Designing a minibinder for a cyclophilin-like protein

The starting design is a helical minibinder of 66 residues, modelled with its second and third helices lying across the strands and nearby loops of the target, a cyclophilin-like domain-containing protein from Fulvivirga. All structures and binding outcomes here come from prediction, and none has been measured.

Target sequence, possibly one domain of the protein: MAVILLYGCCCDWGKKTYSRYMIVNDSDHELTLKSFDRESQTLQKTIQLLNKGDVWEFEKFETSEPGGGFLPPEYFFEGDSILVEFDAERVLIYVGSYSERNILYENNYDLKMIDDTNTVSRFTFTEADYENAEEIRG

Starting binder: SEESESSAAALSASSPAALIFLAMELIERLREGEGDGDESEEERERLREQIRALLRLLDAALEAQQ

Here is the predicted structure of the unmutated complex.
Amino acid sequence: MAVILLYGCCCDWGKKTYSRYMIVNDSDHELTLKSFDRESQTLQKTIQLLNKGDVWEFEKFETSEPGGGFLPPEYFFEGDSILVEFDAERVLIYVGSYSERNILYENNYDLKMIDDTNTVSRFTFTEADYENAEEIRG
Amino acid sequence: SEESESSAAALSASSPAALIFLAMELIERLREGEGDGDESEEERERLREQIRALLRLLDAALEAQQ
């Protein structure tokens, strides 16, 4: 008992953590996400989730370094601006980090801890997101 | 007191990211005006037209990157 506690107190080693991030289409609509980076001014990723239940995922192997442990969504999107299209007729746009339902804000993800070193963070698009999307393309 | 035409013109040859950011600002404006009501319907339609124009420019810019 005491030996394990002493070892835990002595070292500030980063534990290796495994983080999985998932984007889920739980709407009845075709979903396309396009990620853009303002610094490079280019399209970084296109993610298509064409059927209800489709999932895009990103797995990151990372070390827990002092002060580290967050993987901001901008990291796996490789961008800071997300255009979301439903059926190529309605759009949502995400820029910035602290607004409700913003996919670029980690706190809007459903976090599950599988164990001490494994997490899954999930953002799920629903029919409500489609209903709130702006009908722009005609 | 010049108009925003010069800033829109500066963005018309612009990068996809700049177009997205401007479109996002207009969409936020559209959502803020949701509770106004009256004359704001004409303003909302103007915002929708502006957003459509930006998205067409975005489509063209993305095709140019292909």

From the binder's second helix, P16, A17, I20, F21, M24 and I27 cover a surface formed by target F36, R38, Q41, L83, I93 and V95. From the third, I51, R52 and L55 gather around target I136, while L58 and L62 lie near target F36 and L43. Binder R31 and R48 form salt bridges with target E134. Each variant below carries mutations in the binder and is compared with the template, meaning the best design up to that point.

1. Would the I20F variant be preferred over the starting design for engaging the target? Yes, it is predicted to bind better. In the second helix, I20 rests against target F36 and L83. Phenylalanine keeps both and also reaches target S81, so its broad ring probably covers this largely nonpolar patch more fully. Contacts shift elsewhere too: binder R44 gains a salt bridge with target E134, while binder L55 leaves target V91 and I136. I20F becomes the template.

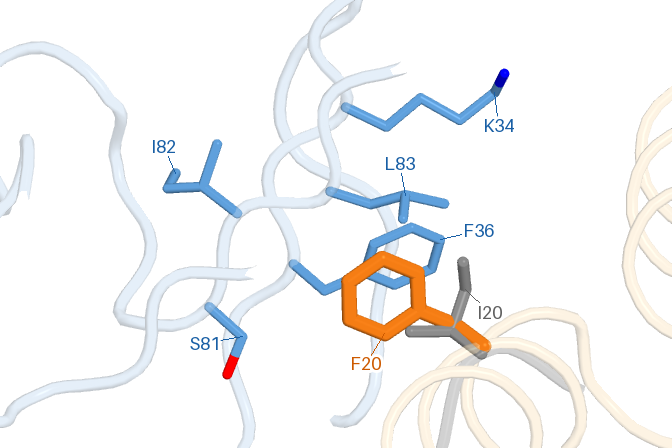
I20F near target F36, S81 and L83, with the old binder laid onto the new pose, the old side chain gray, the new one orange and target residues blue. Here and below, any dashes link polar atoms that lie close in one sampled model; only those that persist from model to model count as bonds in the text.

2. Would ordering I27V give a better binder than the template? No, a worse one is expected. Farther along the second helix, isoleucine and valine both touch target V91 and I93, so the contacts alone do not explain the loss. Valine is a carbon shorter and less suited to helices, and either difference could matter. I27 stays.

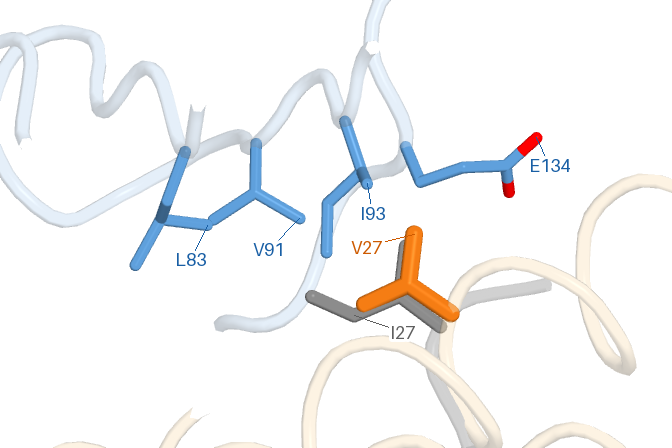
I27V with target L83, V91, I93 and E134.

3. How does I51Y with R52S look for binding? Very poor: predicted binding deteriorates sharply. In the template, both third-helix residues lean on target I136, and R52 also hydrogen-bonds to its backbone and touches target R137. The variant cannot be placed reliably on the target. Tyrosine may crowd the site, or serine may be too short to replace arginine, but the two effects cannot be separated. Neither mutation is kept.

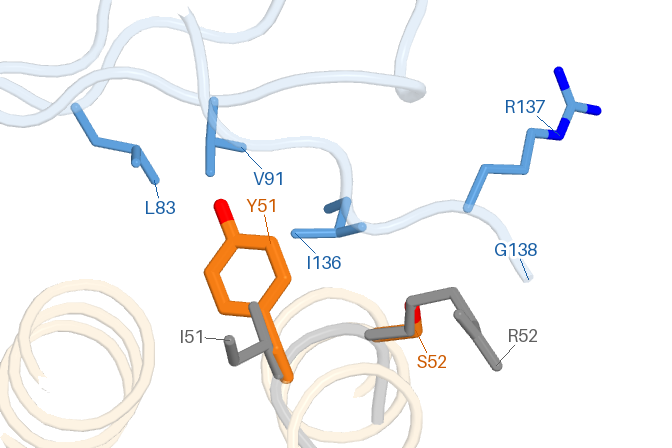
I51Y and R52S near target I136 and R137, with the variant laid onto the template's pose.

4. Would the P16W variant be favored over the template? No, the template is predicted to bind better. P16, at the start of the second helix, only grazes target F36, whereas tryptophan lies against target F36, Q41 and T42. The added contact brings no benefit. Proline often suits the first turn of a helix, and a bulky ring may fit this edge less comfortably. P16 stays.

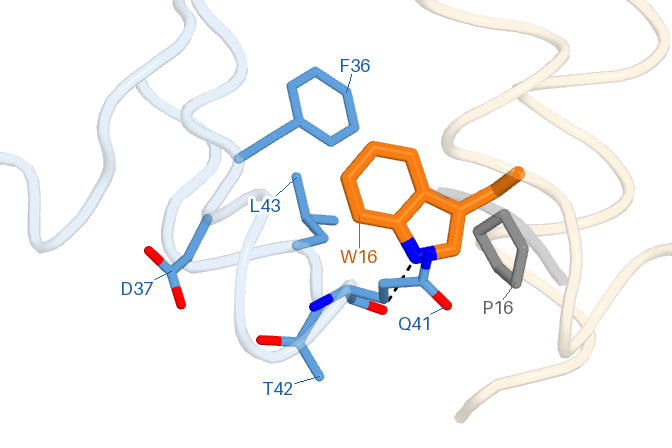
P16W with target F36, Q41 and T42.

5. Would ordering F20H get us a better binder? No, the prediction is a worse binder. Histidine touches the same target residues as phenylalanine, F36, S81 and L83, and adds a hydrogen bond to S81. That bond apparently does not make up for putting a smaller, more polar ring against nonpolar side chains. F20 stays.

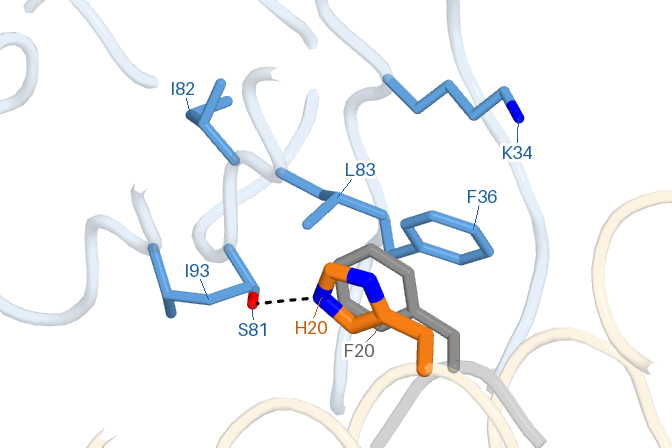
F20H with target F36, S81 and L83.

6. How does R31K look for binding? Unremarkable, with predicted binding about the same. Arginine and lysine at this second-helix position both lie against target E134, and both carry a positive charge suited to an acidic neighbor. The salt bridge from binder R44 to target E134 disappears with no evident cost. The template is unchanged.

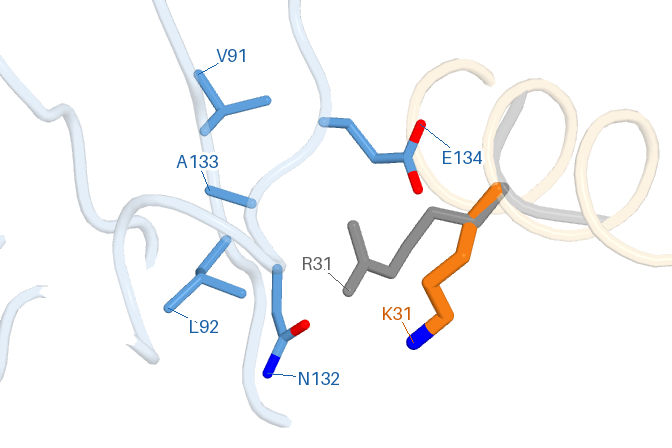
R31K with target N132, A133 and E134.

7. Would the variant with F20Y and E34K be preferred over the template? No, neither is predicted to bind better than the other. Tyrosine preserves the ring's contacts with target F36, S81 and L83 and hydrogen-bonds to S81. In a binder loop, E34K replaces a negative charge near target E134 with a lysine that only brushes it. Both look chemically reasonable, but they may each be neutral or may offset one another. Neither is kept.

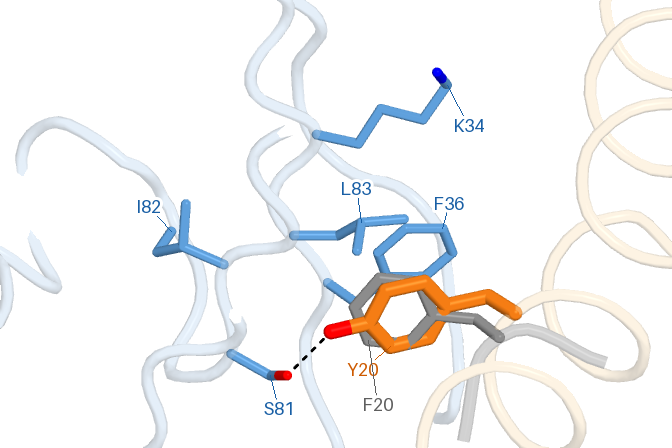
F20Y with target F36, S81 and L83.

8. Would ordering A17S improve on the template? No, it is expected to be a worse binder. Near the start of the second helix, A17 sits against target F36 and Q41. Serine trades that packing for a hydrogen bond to the backbone of target Q41, and binder F21 loses touch with target S81. Covering this surface seems to be worth more than a small polar contact. A17S is dropped.

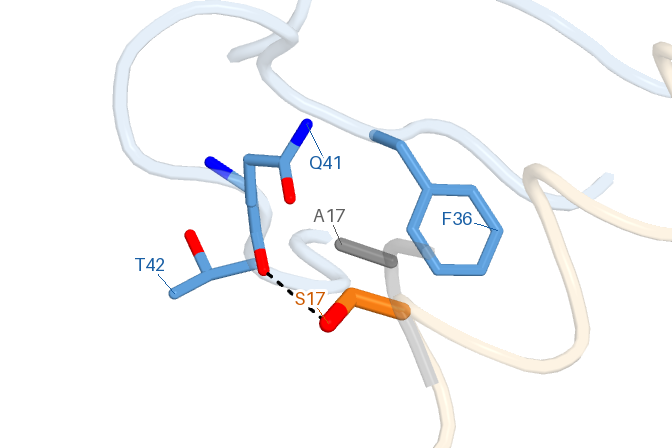
A17S with target F36, Q41 and T42.

9. How does R48F look for binding? Very poor, with a large predicted decline. In the template, R48 extends from the third helix to hydrogen-bond with the backbone of target E135 and rest on target I136. The variant has no dependable pose. Phenylalanine cannot donate that bond and removes a positive charge beside an acidic loop, which probably accounts for the decline. R48 stays.

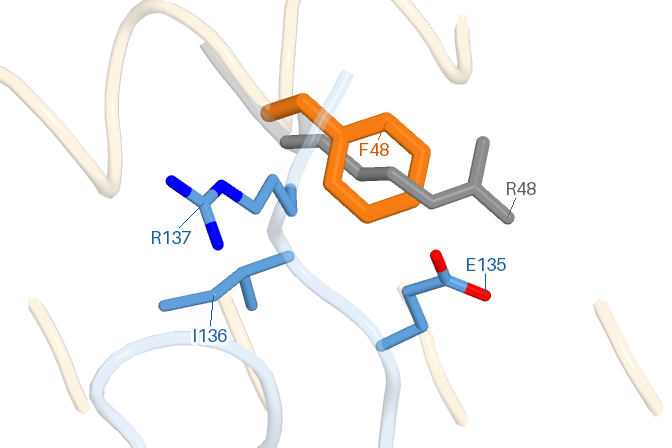
R48F near target E135, I136 and R137, with the variant laid onto the template's pose.

10. Would the A17Y variant be chosen over the template? Yes, it is modelled as binding better. Tyrosine retains alanine's contacts with target F36 and Q41 and extends to target D37 and R38. Binder F20 now also reaches target I93, although binder F21 gives up target R38 and S81. A large ring with a polar tip plausibly suits this border between aromatic and charged residues, covering surface that alanine and serine cannot. A17Y joins I20F in the template.

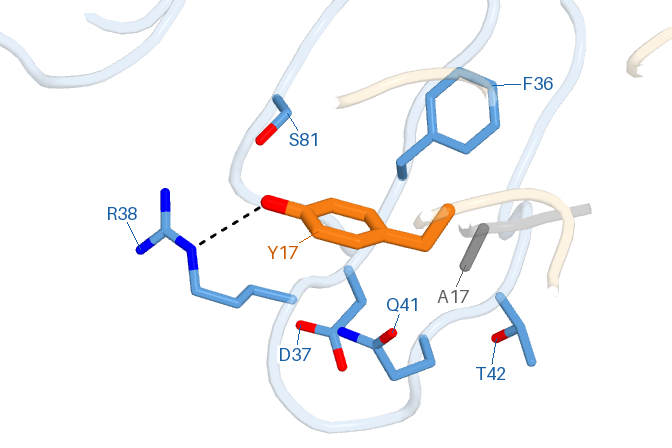
A17Y with target F36, D37, R38 and Q41.

11. Would ordering P16L with R48H give a better binder? No, a much worse one is predicted. In the template, P16 skims target F36 and Q41, while R48 holds the backbone of target E135 and lies on target I136. No trustworthy pose emerges for the variant. Histidine is shorter than arginine and mostly uncharged, and the R48F result makes it the likelier cause, though P16L may contribute. Both are dropped.

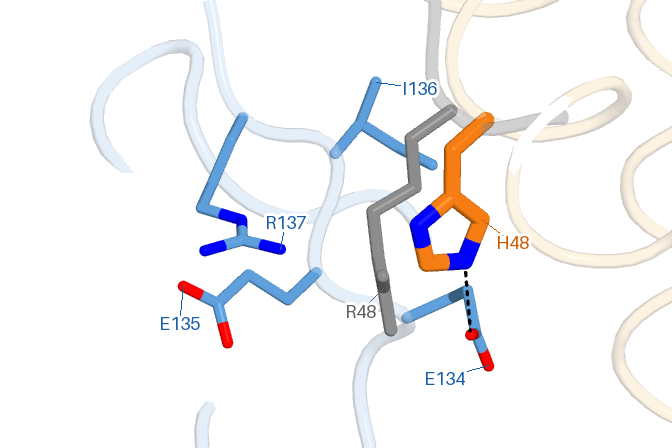
R48H with target E134, E135, I136 and R137.

12. How does P16A with R44V look for binding? Unremarkable: predicted binding is essentially unchanged. Alanine loses proline's light touch on target F36 and Q41, and valine, in the third helix, loses arginine's salt bridge to target E134. Neither new residue keeps a stable contact. As with R31K, that bridge appears dispensable, perhaps because water competes well for exposed charges. The template stays as it is.

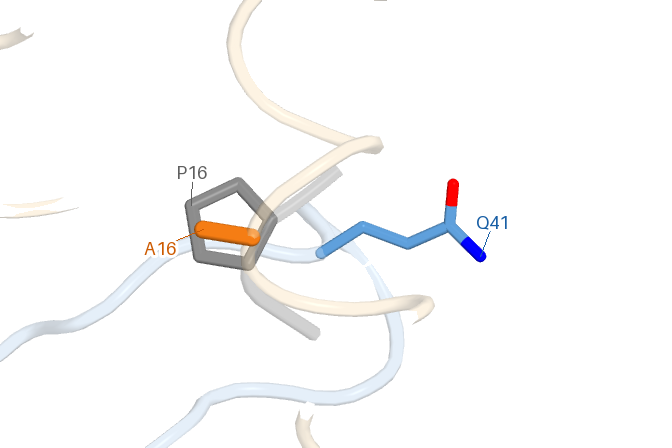
P16A with target Q41.

13. Would the S14L variant be preferred for engaging the target? No, it and the template are predicted to bind about equally. Position 14 lies in the loop before the second helix, where neither serine nor leucine makes lasting contact with the target. Neighboring binder S15 gains a hydrogen bond to target Q41, to no apparent advantage. S14 stays.

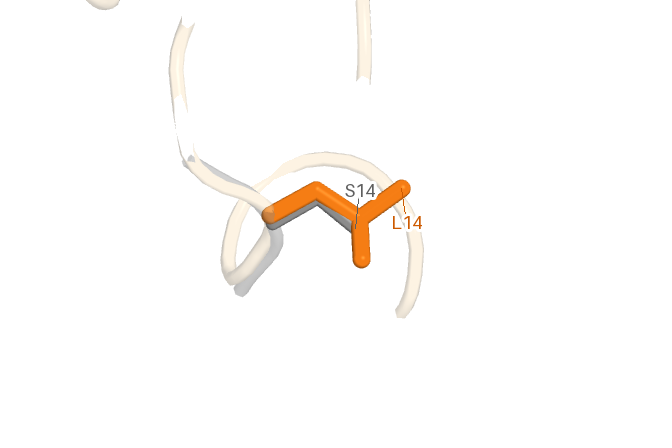
S14L, with no target residue close enough to be drawn.

14. Would ordering F20A give a better binder than we have now? No, a far worse binder is expected. F20 spans target F36, S81, L83 and I93, and alanine maintains none of these contacts. Binder Y17 also slips away from target D37. Removing the ring probably leaves a hollow in the middle of the interface. F20 stays.

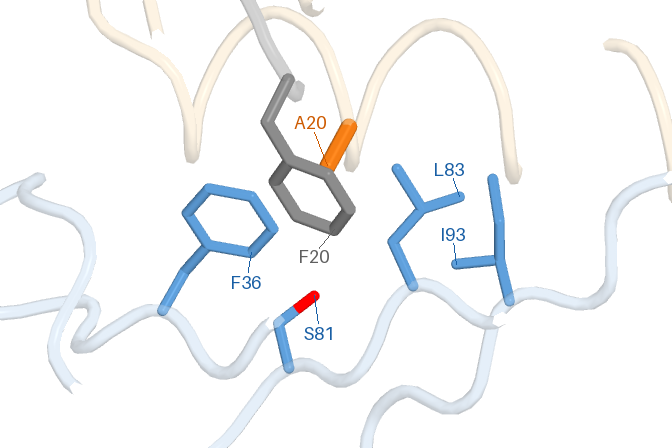
F20A with target F36, S81, L83 and I93.

15. How does R31K with L62E look for binding? Very promising: predicted binding improves greatly. Late in the third helix, L62 rests on target K34 and L43. Glutamate keeps the L43 contact, forms a salt bridge with target K34 and hydrogen-bonds to target T46. At binder position 31, arginine's hydrogen bond to the backbone of target N132 gives way to lysine lying against target E134. Binder S15 and P16 also settle onto target Q41 and T42, respectively. R31K alone was neutral on an earlier template, which points to L62E and its match with polar neighbors, although L62E is not tested alone. Both mutations enter the template.

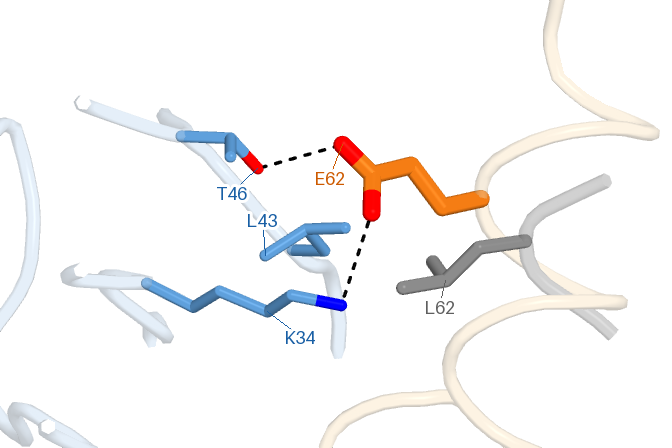
L62E with target K34, L43 and T46.

16. Would the variant with L58F and Q65N be favored over the template? No, the template is predicted to bind far better. In its third helix, L58 lies against target F36 and Q65 makes only slight contact with target L43. The variant's position on the target is too uncertain to read contacts from. A rigid ring may crowd the space beside target F36, but a role for the shorter asparagine cannot be excluded. Neither is kept.

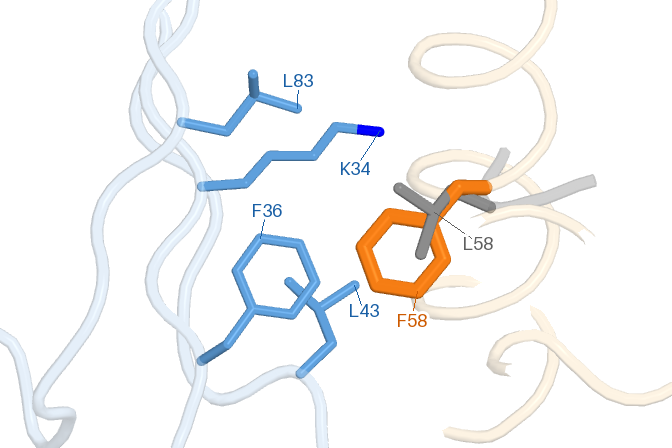
L58F near target K34, F36, L43 and L83, with the variant laid onto the template's pose.

The best design overall comes from variant 15 and carries A17Y, I20F, R31K and L62E. It has a confidently modelled interface and is predicted to bind far better than the starting design.

Final binder: SEESESSAAALSASSPYALFFLAMELIERLKEGEGDGDESEEERERLREQIRALLRLLDAAEEAQQ

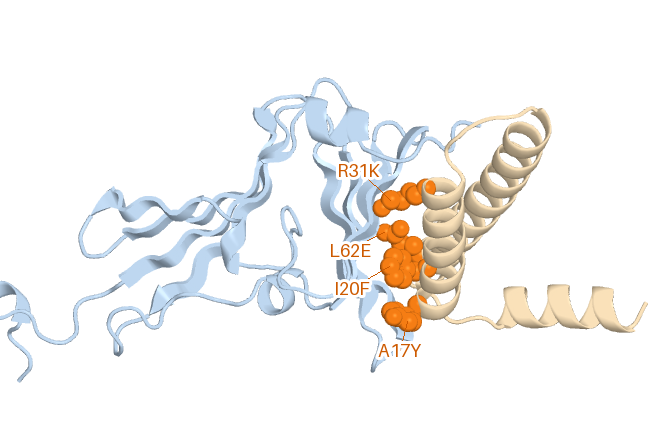
The whole final complex, with the target pale blue, the binder pale orange and the side chains that differ from the start shown as orange spheres.

On this target, the predictions favor a binder that covers the surface around target F36 with aromatic rings. Binder position 20 does best with phenylalanine over target F36, L83 and I93, and tyrosine appears tolerated, at least alongside E34K. Position 17 favors tyrosine reaching toward target D37 and R38, and position 27 favors isoleucine over valine against target V91 and I93. In the third helix, the predictions support arginine at 48 for the backbone of target E135 and, with less certainty, glutamate at 62 for target K34 and T46. Binder I51, R52 and L58 are best left in place, though the evidence comes only from paired mutations. Positions 14, 31 and 44 appear more forgiving. The changes to avoid are shrinking position 20, trading packing for a hydrogen bond at 17, putting tryptophan at 16 and replacing the arginine at 48 with a ring.